Designing an antibody Fv against a BspA family surface protein

A tyrosine at the very end of the chain marked one edge of this site, a mostly loop-built patch on a BspA family leucine-rich repeat surface protein from a Clostridiales bacterium. All structures and outcomes here were predicted by computation, and none was measured.

Target: MTEIPSNLFKYNTEVESFLSIFNSCESLKNIPRNLINNNSKIKDVRSMFYKCKELETIPIEIINKVMNGLIDYECMFYGCTKADNYNNLAEEFKKPY

Starting Fv: VH: QVQLQQSGPELVRPGASVKMSCKASGYDITEHGMHWVKQRPGQALEWIGMIDLFYDVLTLNQKFRGKATLNVDKSSNTAYMQLSSLTSEDSAVYYCARDHARTLYWGQGTTLTVSS VL: DIQMTQSPASLSASVGETVTITCRASENIKKHLTWYQQKQGKSPQLLVYNANNLLEGVPSRFSGSGSGTQFSLKINSLQPEDFGGYFCQHIKGNKVTFGGGTKLEVK

Predicted starting complex, target first:
Amino acid sequence: MTEIPSNLFKYNTEVESFLSIFNSCESLKNIPRNLINNNSKIKDVRSMFYKCKELETIPIEIINKVMNGLIDYECMFYGCTKADNYNNLAEEFKKPY
Amino acid sequence: QVQLQQSGPELVRPGASVKMSCKASGYDITEHGMHWVKQRPGQALEWIGMIDLFYDVLTLNQKFRGKATLNVDKSSNTAYMQLSSLTSEDSAVYYCARDHARTLYWGQGTTLTVSS
Amino acid sequence: DIQMTQSPASLSASVGETVTITCRASENIKKHLTWYQQKQGKSPQLLVYNANNLLEGVPSRFSGSGSGTQFSLKINSLQPEDFGGYFCQHIKGNKVTFGGGTKLEVK
Repeated sequence: MTEIPSNLFKYNTEVESFLSIFNSCESLKNIPRNLINNNSKIKDVRSMFYKCKELETIPIEIINKVMNGLIDYECMFYGCTKADNYNNLAEEFKKPY
Repeated sequence: QVQLQQSGPELVRPGASVKMSCKASGYDITEHGMHWVKQRPGQALEWIGMIDLFYDVLTLNQKFRGKATLNVDKSSNTAYMQLSSLTSEDSAVYYCARDHARTLYWGQGTTLTVSS
Repeated sequence: DIQMTQSPASLSASVGETVTITCRASENIKKHLTWYQQKQGKSPQLLVYNANNLLEGVPSRFSGSGSGTQFSLKINSLQPEDFGGYFCQHIKGNKVTFGGGTKLEVK
């Protein structure tokens, strides 16, 4: 998988967890900035993009939603070291599990 | 609905051991960290430690090394804490608390009384 | 390790008054500060998460503020049910740090 459709989760309005769902998607280059906009009940995104090593940037909109909510996000972007803003992430995003 | 149900009050003699339980419902206990906290009457909360099987981590406050032992039984969805070599200083209410998003969600507490 | 300094340790106030409780962190913790209420004989109850986000169902007379190292919990127009204990909390890694607590008593 090299791309995620921006409307992939549009109708998953009751979902509470995206735990590890894109773990090791090693060809994924981009994440849509609005991917989780309709998912207001999310509580857990731990490891969601764990080892997505080809990811080129991490959308600030997703980072802000996750950090400002009551959402568990540890390890969410571990190993996304190609992303241009990886070094600016809080350490909880970048820890291995 | 997520709930933590702790075992009932304990009255024990000095030098004994006690094992307390914390049964989780509404979530899989192996997917979230479980903390244990001590509170003596009229005093502040004191963190004992945590066990997290999702990350395979066990961390104890240095003060409780050799005193507290933490375990989880996946099949019963229950966390356990054992306290050993009890003294009157161990008389307190003990809480389990689920870690979610840097916030704690608490059980109702177990009162431990250590008395001759 | 991080330390949390909560003040005051004890506070007397009357119904209808406004009070403020503070917590100071020994290092920058951004907004990762949680406030709890604990009534005597009961377990702590969540009030505010991420410094200023009021939990659904908590009365709007409660508010949290601050970031970095200095944080406050404000209670406007105290009600009889607001008397009791209050604690701040931070988690870094696997370790929890609590403030020393504040006992809010009726004058």

Numbering runs sequentially along each chain, not by an antibody scheme. Binder residues carry VH or VL, and all others belong to the target. Initially, VH His100, VH Ala101 and VL Tyr49 gathered around Leu70. VH Phe54 lay against Leu19 and Arg46, and VH Tyr55 against Cys75 and the terminal Tyr97. Each variant was built on and compared with the incumbent, the best design so far.

1. Carrying VL H32F and VL N52A, the binder was predicted to be greatly impaired. VL His32 in CDR-L1 had grazed Met67, Tyr73 and Glu92, while VL Asn52 had no stable contact. The variant could not be placed confidently, and those slight contacts did not explain the loss. The starting design stayed.

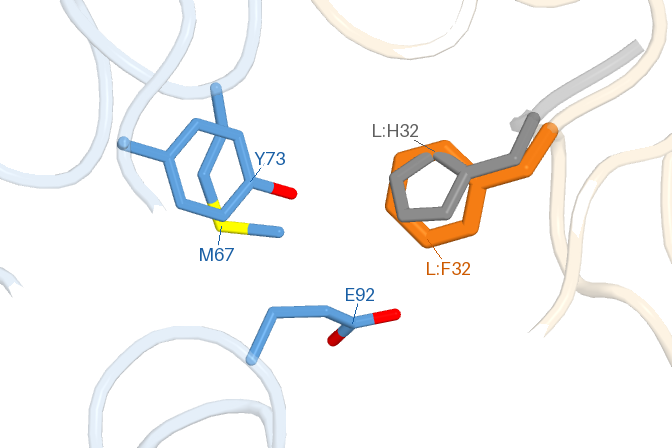
VL H32F laid onto the earlier pose near Met67, Tyr73 and Glu92, with the old side chain gray, the new one orange and target residues blue. Dashes in these pictures mark polar contacts in a single prediction; some don't hold up in repeat predictions, and the text doesn't count them.

2. VL K31N with VL I91R computed as positive for binding. Neither original residue had held a steady contact. Now VL Arg91 in CDR-L3 formed a salt bridge with Glu74, and VL Asn31 brushed Asn68. A long cationic side chain reaching a carboxylate was a plausible reason, though either swap could have contributed. Both were carried forward.

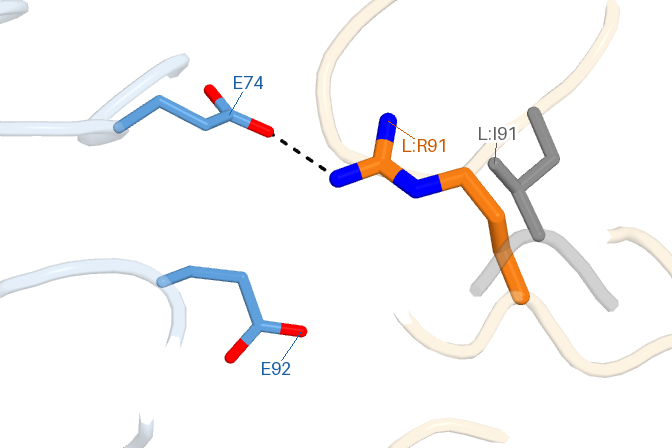
VL I91R with the target's Glu74 and Glu92.

3. The variant with VH F54D, VH Y105D and VL Y49N, modelled with the target, seemed a far weaker binder. VH Phe54 had covered Leu19 and Arg46, the framework residue VL Tyr49 had rested on Leu70, and VH Tyr105 had skimmed that leucine. No reliable pose emerged. Trading rings for small polar groups probably removed useful nonpolar surface, and the incumbent stood.

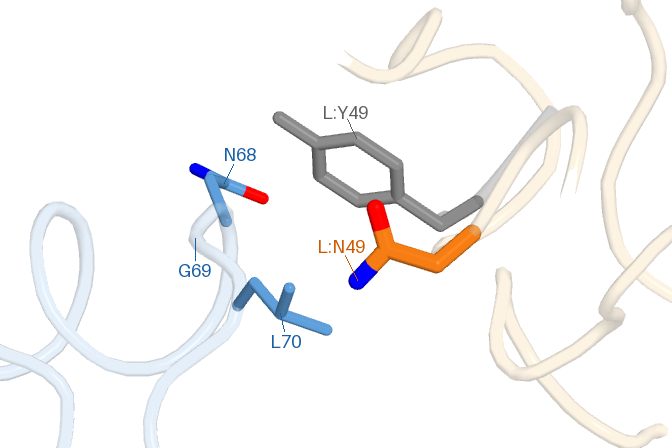
VL Y49N beside the target's Asn68, Gly69 and Leu70.

4. Against the incumbent, VH Y55H with VH A101F was expected to bind much more weakly. VH Tyr55 in CDR-H2 had leaned on Tyr97. VH Ala101 in CDR-H3 had nestled against Leu70 and Ile71, with a backbone hydrogen bond to Asp72. Phenylalanine may have crowded that spot, or histidine offered too little ring, but without a trustworthy pose neither could be blamed. Both were dropped.

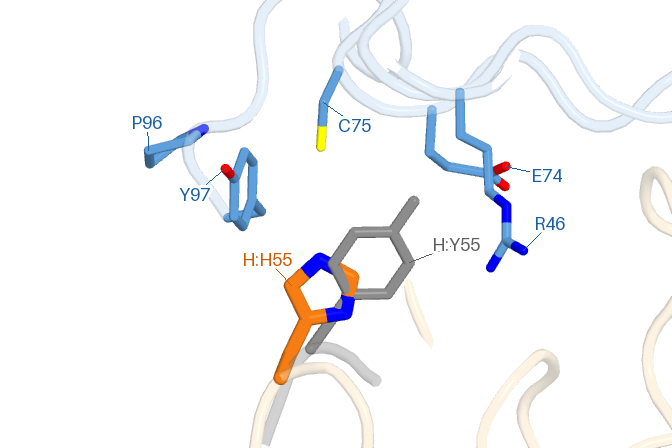
VH Y55H laid onto the earlier pose among Arg46, Glu74, Cys75, Pro96 and Tyr97.

5. Introducing VH Y55N, VH R102T and VL Y49L sharply lowered predicted affinity. The original side chains had packed against Tyr97, Tyr73 and Leu70, respectively, and the variant found no convincing placement. Every replacement was smaller, so the binder may have lost reach across the site. None was kept.

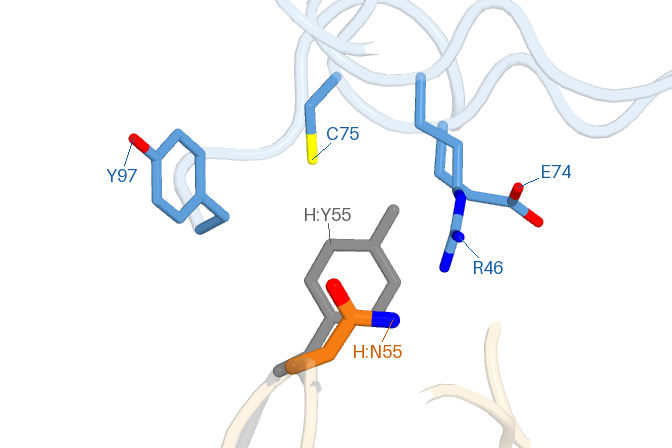
VH Y55N laid onto the earlier pose near Arg46, Glu74, Cys75 and Tyr97.

6. With VH E31K and VL H32F, the binder was improved in predicted binding. VH Lys31 in CDR-H1 kept the backbone hydrogen bond to Arg46 and added packing on Leu19, which suited its long hydrocarbon stem. VL Phe32 settled against Glu92, where histidine had only grazed Met67 and Tyr73. VH Tyr55 gained a hydrogen bond to Glu74 and contact with Lys95, while VL Asn50 lost its bond to the Met67 backbone. This became the incumbent, so the loss in variant 1 apparently reflected VL N52A or the different background.

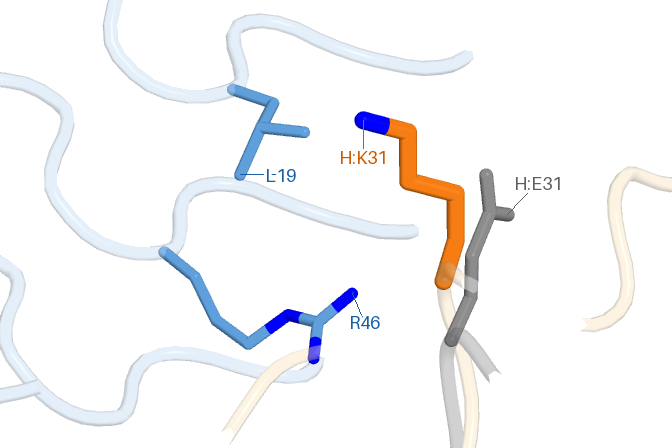
VH E31K with the target's Leu19 and Arg46.

7. VH V57S with VL K92Y came out essentially flat for computed binding. Neither position, in CDR-H2 and CDR-L3 respectively, engaged the target steadily before or after, which probably explained the indifference. The incumbent remained.

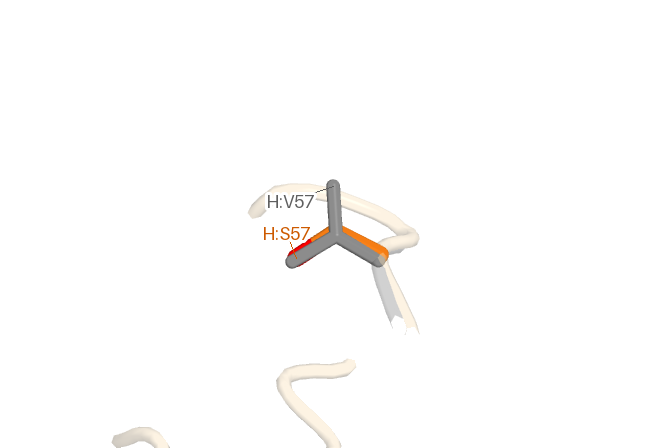
VH V57S, with no target residue close enough to be drawn.

8. Modelled in complex, the VH H100R and VL R91Y variant appeared to be a weaker binder. VH His100 had hydrogen-bonded to the Lys43 backbone and packed on Lys43, Leu70 and Asp72. Arginine retained some packing and bonded to the Leu70 backbone, but brought positive charge close to Lys43. VL Tyr91 gave up the Glu74 salt bridge, while VL Lys30 lost its bridge to Glu92 and VH Tyr55 its packing on Glu74. Both swaps looked electrostatically costly, and neither was retained.

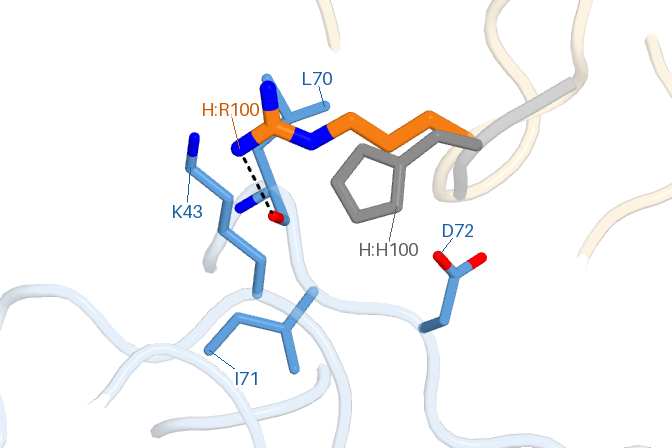
VH H100R among the target's Lys43, Leu70, Ile71 and Asp72.

9. Next to the incumbent, the variant with VH Y55E, VL Y49H and VL L55S was predicted to bind far more weakly. VH Glu55 made a salt bridge with Lys95 but surrendered the tyrosine's hydrogen bond to Glu74 and its packing on Glu74, Cys75, Lys95 and Tyr97. VL His49 still covered Gly69 and Leu70, whereas VL Ser55 lost a faint touch on Leu70. The VL Lys30 bridge also went. An ion pair seemed poor compensation for a broad aromatic contact, and the variant was discarded.

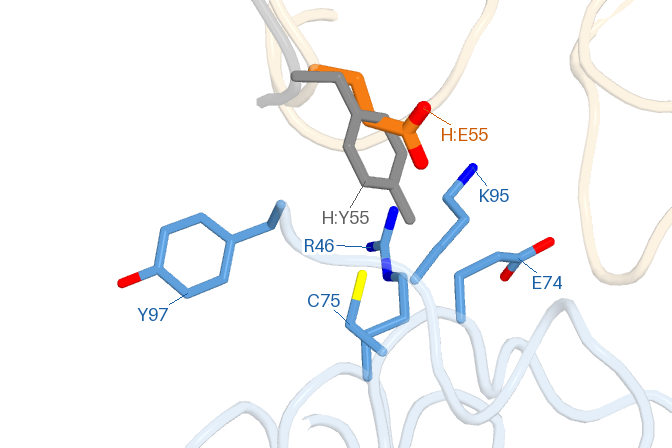
VH Y55E near the target's Arg46, Glu74, Cys75, Lys95 and Tyr97.

10. Putting in VL N31K and VL K92Y cut modelled affinity steeply. The restored VL Lys31 gained a hydrogen bond to Asn68, and VL Tyr92 made no steady contact. However, VL Lys30 lost Glu92, VH Lys31 left Leu19, and VH His100 exchanged its bond to the Lys43 backbone for bonds to Asp72 and the Leu70 backbone. Since VL K92Y had seemed harmless in variant 7, the lysine was the likelier culprit, perhaps by unsettling its neighbor VL Lys30. The incumbent held.

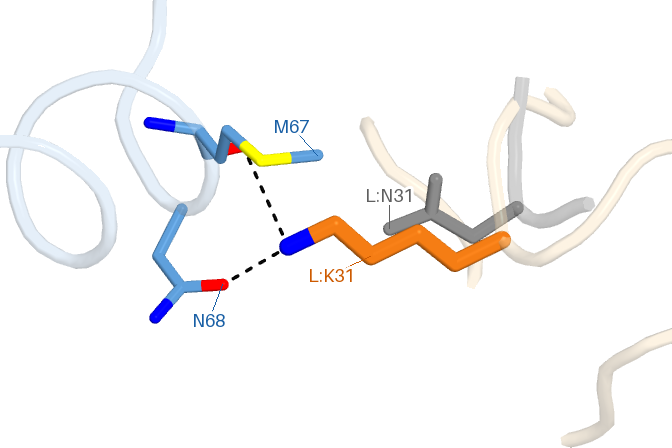
VL N31K beside the target's Met67 and Asn68.

11. Bearing VH K31E and VL Y49I, the binder was severely impaired in the prediction. The swaps removed the lysine lying on Leu19 and the ring covering Gly69 and Leu70, and no dependable pose remained. Branched isoleucine may have been a poor substitute for a flat ring, but the reversal at VH 31 could also have mattered. Neither was adopted.

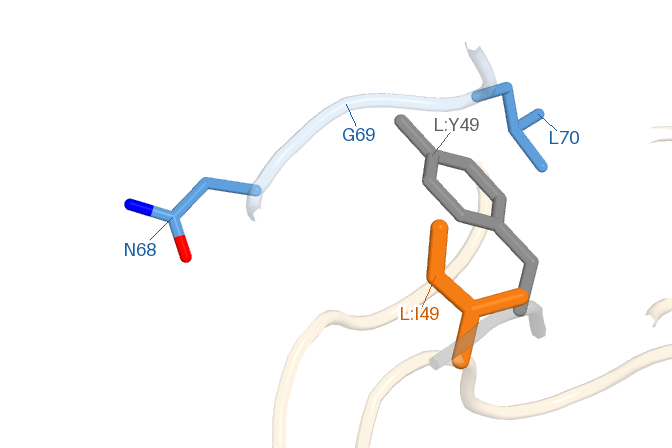
VL Y49I facing the target's Asn68, Gly69 and Leu70.

12. For VH F54I, VH Y55F and VH R102N, the computed outcome was strongly negative. VH Phe54 had packed on Leu19 and Arg46, VH Tyr55 had spanned Glu74, Cys75, Lys95 and Tyr97, and VH Arg102 had skimmed Tyr73 and Glu92. The variant's pose was too uncertain to read. Preserving greasiness in CDR-H2 was apparently insufficient here, with a ring and the hydroxyl for Glu74 both gone. The incumbent stayed.

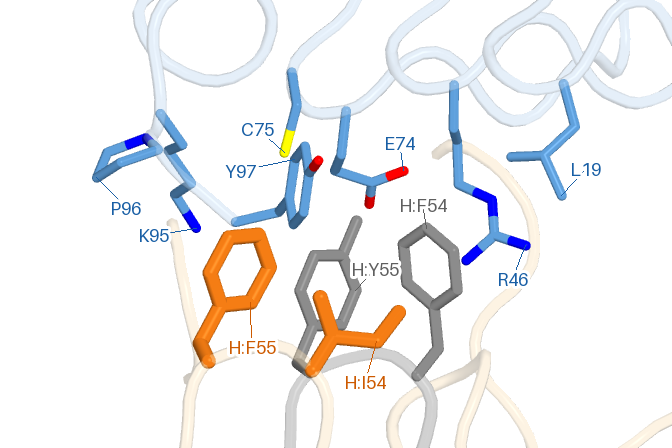
VH Y55F and VH F54I with Leu19, Arg46, Glu74, Cys75, Lys95, Pro96 and Tyr97.

13. The variant with VH V57K, VL K92Y and VL K95L looked like a stronger binder in the model. None of these positions had made steady contact before. Now VH Lys57 brushed Tyr97 and VL Tyr92 brushed the target's Lys95, while VL Leu95 stayed out of contact. VH Asp52 gained a hydrogen bond to Tyr97, and VH Tyr55 shifted from Glu74 and Cys75 onto Pro96. The benefit may have been indirect, through better seating on the target's tail. All three swaps entered the incumbent.

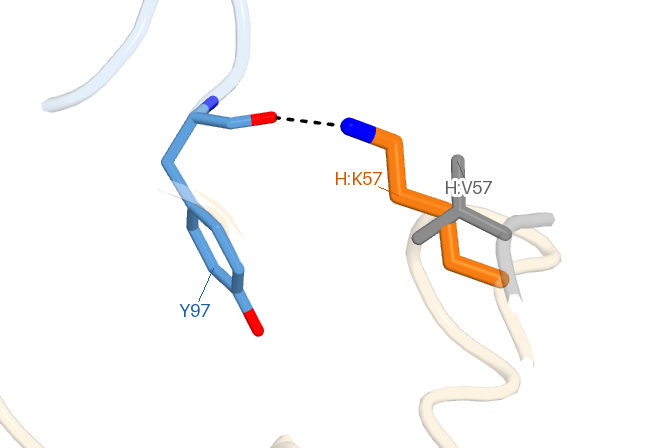
VH V57K beside the target's Tyr97.

14. Compared with the incumbent, VH Y55R with VH R102E was expected to bind far less tightly. The binder adopted a different pose. VH Arg55 abandoned Pro96 and Tyr97 for a salt bridge with Asp72, close to the like-charged Arg46. VH Glu102 packed on Tyr97 and hydrogen-bonded to it and Ser20, where arginine had only skimmed Tyr73, Glu74 and Glu92. These new polar contacts apparently could not replace the old arrangement, so the swaps were dropped.

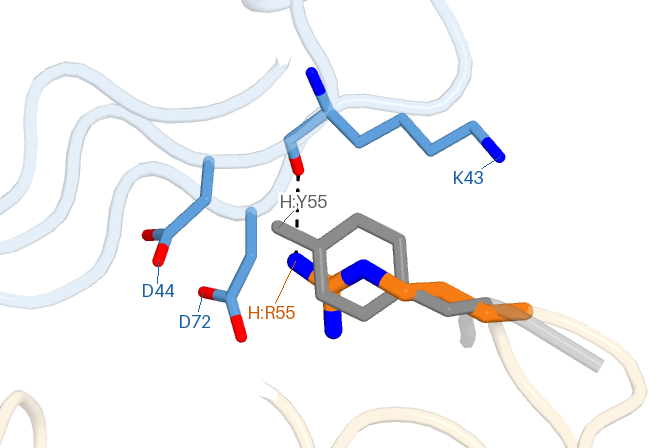
VH Y55R near Lys43, Asp44 and Asp72, with the old binder laid onto the new pose.

15. Introducing VH Y55N and VL N50M greatly reduced predicted affinity. VH Asn55 hardly reached Tyr97, where tyrosine had packed on it and Pro96. VL Met50 grazed only Met67, whereas asparagine had also brushed Asn68 and Gly69. VH Arg102 gained a salt bridge to Glu92, but VL Lys30 and VL Phe32 lost that residue, and VH Asp52 lost Tyr97. The hold on the target's C-terminal region seemed to loosen, and the incumbent stood.

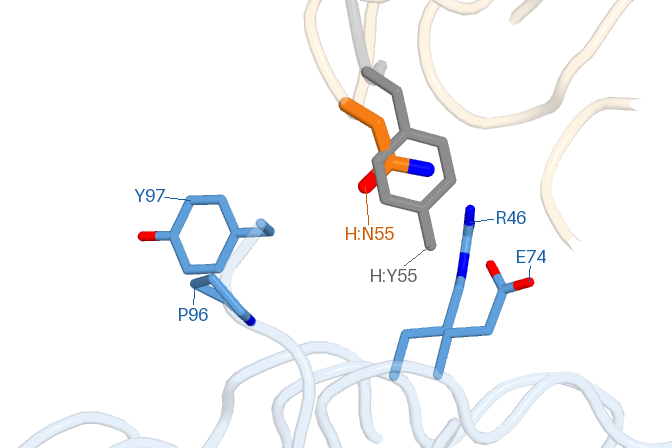
VH Y55N near the target's Arg46, Glu74, Pro96 and Tyr97.

16. Carrying VL F32M, VL Y49W and VL Y92M, the binder was impaired in computed binding. VL Met32 still lay on Glu92, VL Trp49 spread beyond Leu70 to Asn68 and Gly69, and VL Met92 lost the light touch on Lys95. Across the interface, the hydrogen bonds from VH His32 to Asp72 and VH Asp52 to Tyr97 vanished, and VH Tyr55 traded Pro96 for Cys75. The bulkier ring may have nudged the Fv out of register. None was kept.

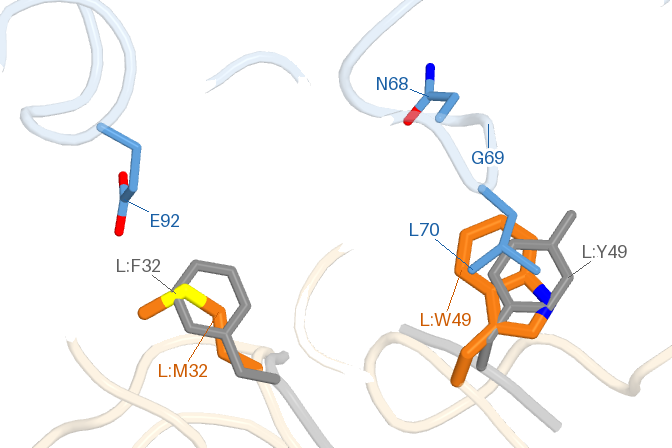
VL Y49W and VL F32M with the target's Asn68, Gly69, Leu70 and Glu92.

17. VH G33W with VH Y55F computed as heavily negative for binding. VH Gly33 in CDR-H1 had just reached Tyr97, yet tryptophan found no steady contact. VH Phe55 kept Tyr97 but exchanged Pro96 for Cys75. VH Asp99 came close to the like-charged Asp72, and VL Asn53 lost its bond to the Asn68 backbone. Added bulk may have distorted the loops, though the missing hydroxyl could not be excluded. Both were rejected.

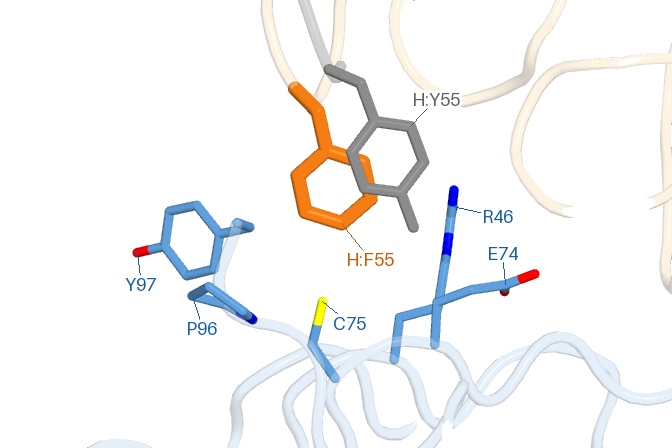
VH Y55F among the target's Arg46, Glu74, Cys75, Pro96 and Tyr97.

Variant 13 was the overall best, with a confidently modelled interface and far better predicted binding than the start. It carried VH E31K and V57K, plus VL K31N, H32F, I91R, K92Y and K95L.

Final Fv: VH: QVQLQQSGPELVRPGASVKMSCKASGYDITKHGMHWVKQRPGQALEWIGMIDLFYDKLTLNQKFRGKATLNVDKSSNTAYMQLSSLTSEDSAVYYCARDHARTLYWGQGTTLTVSS VL: DIQMTQSPASLSASVGETVTITCRASENIKNFLTWYQQKQGKSPQLLVYNANNLLEGVPSRFSGSGSGTQFSLKINSLQPEDFGGYFCQHRYGNLVTFGGGTKLEVK

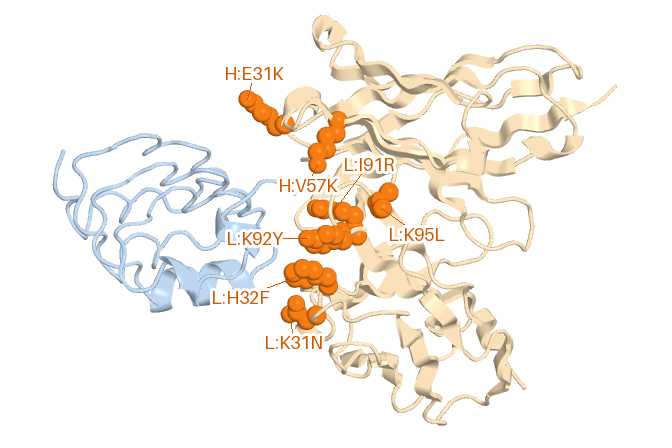
The final complex, with the target pale blue, the binder pale orange and side chains that differ from the start as orange spheres.

Because swaps always came in groups, the preferences at single positions remained inferences. The predictions favored aromatic cover at three places: VL Tyr49 on Leu70, VH Phe54 on Leu19 and Arg46, and VH Tyr55 on Pro96 and Tyr97. Every variant replacing one of these lost ground. Beside Leu70, they favored a small VH Ala101 and a VH His100 that could hydrogen-bond to the Lys43 backbone.

Around that core, the favored design set VL Lys30 and VL Phe32 against Glu92, with asparagine at VL 31. VH Lys31 bonded through its backbone to Arg46, and VL Arg91, which first paired with Glu74, ended up packed on Tyr97. Hydrogen bonds from VH His32 to Asp72, VH Asp52 to Tyr97 and VL Asn53 to the Asn68 backbone completed the fit. The predictions argued against extra positive charge near Lys43, bulk at VH 33 or VH 101, and trading aromatic packing for an isolated salt bridge.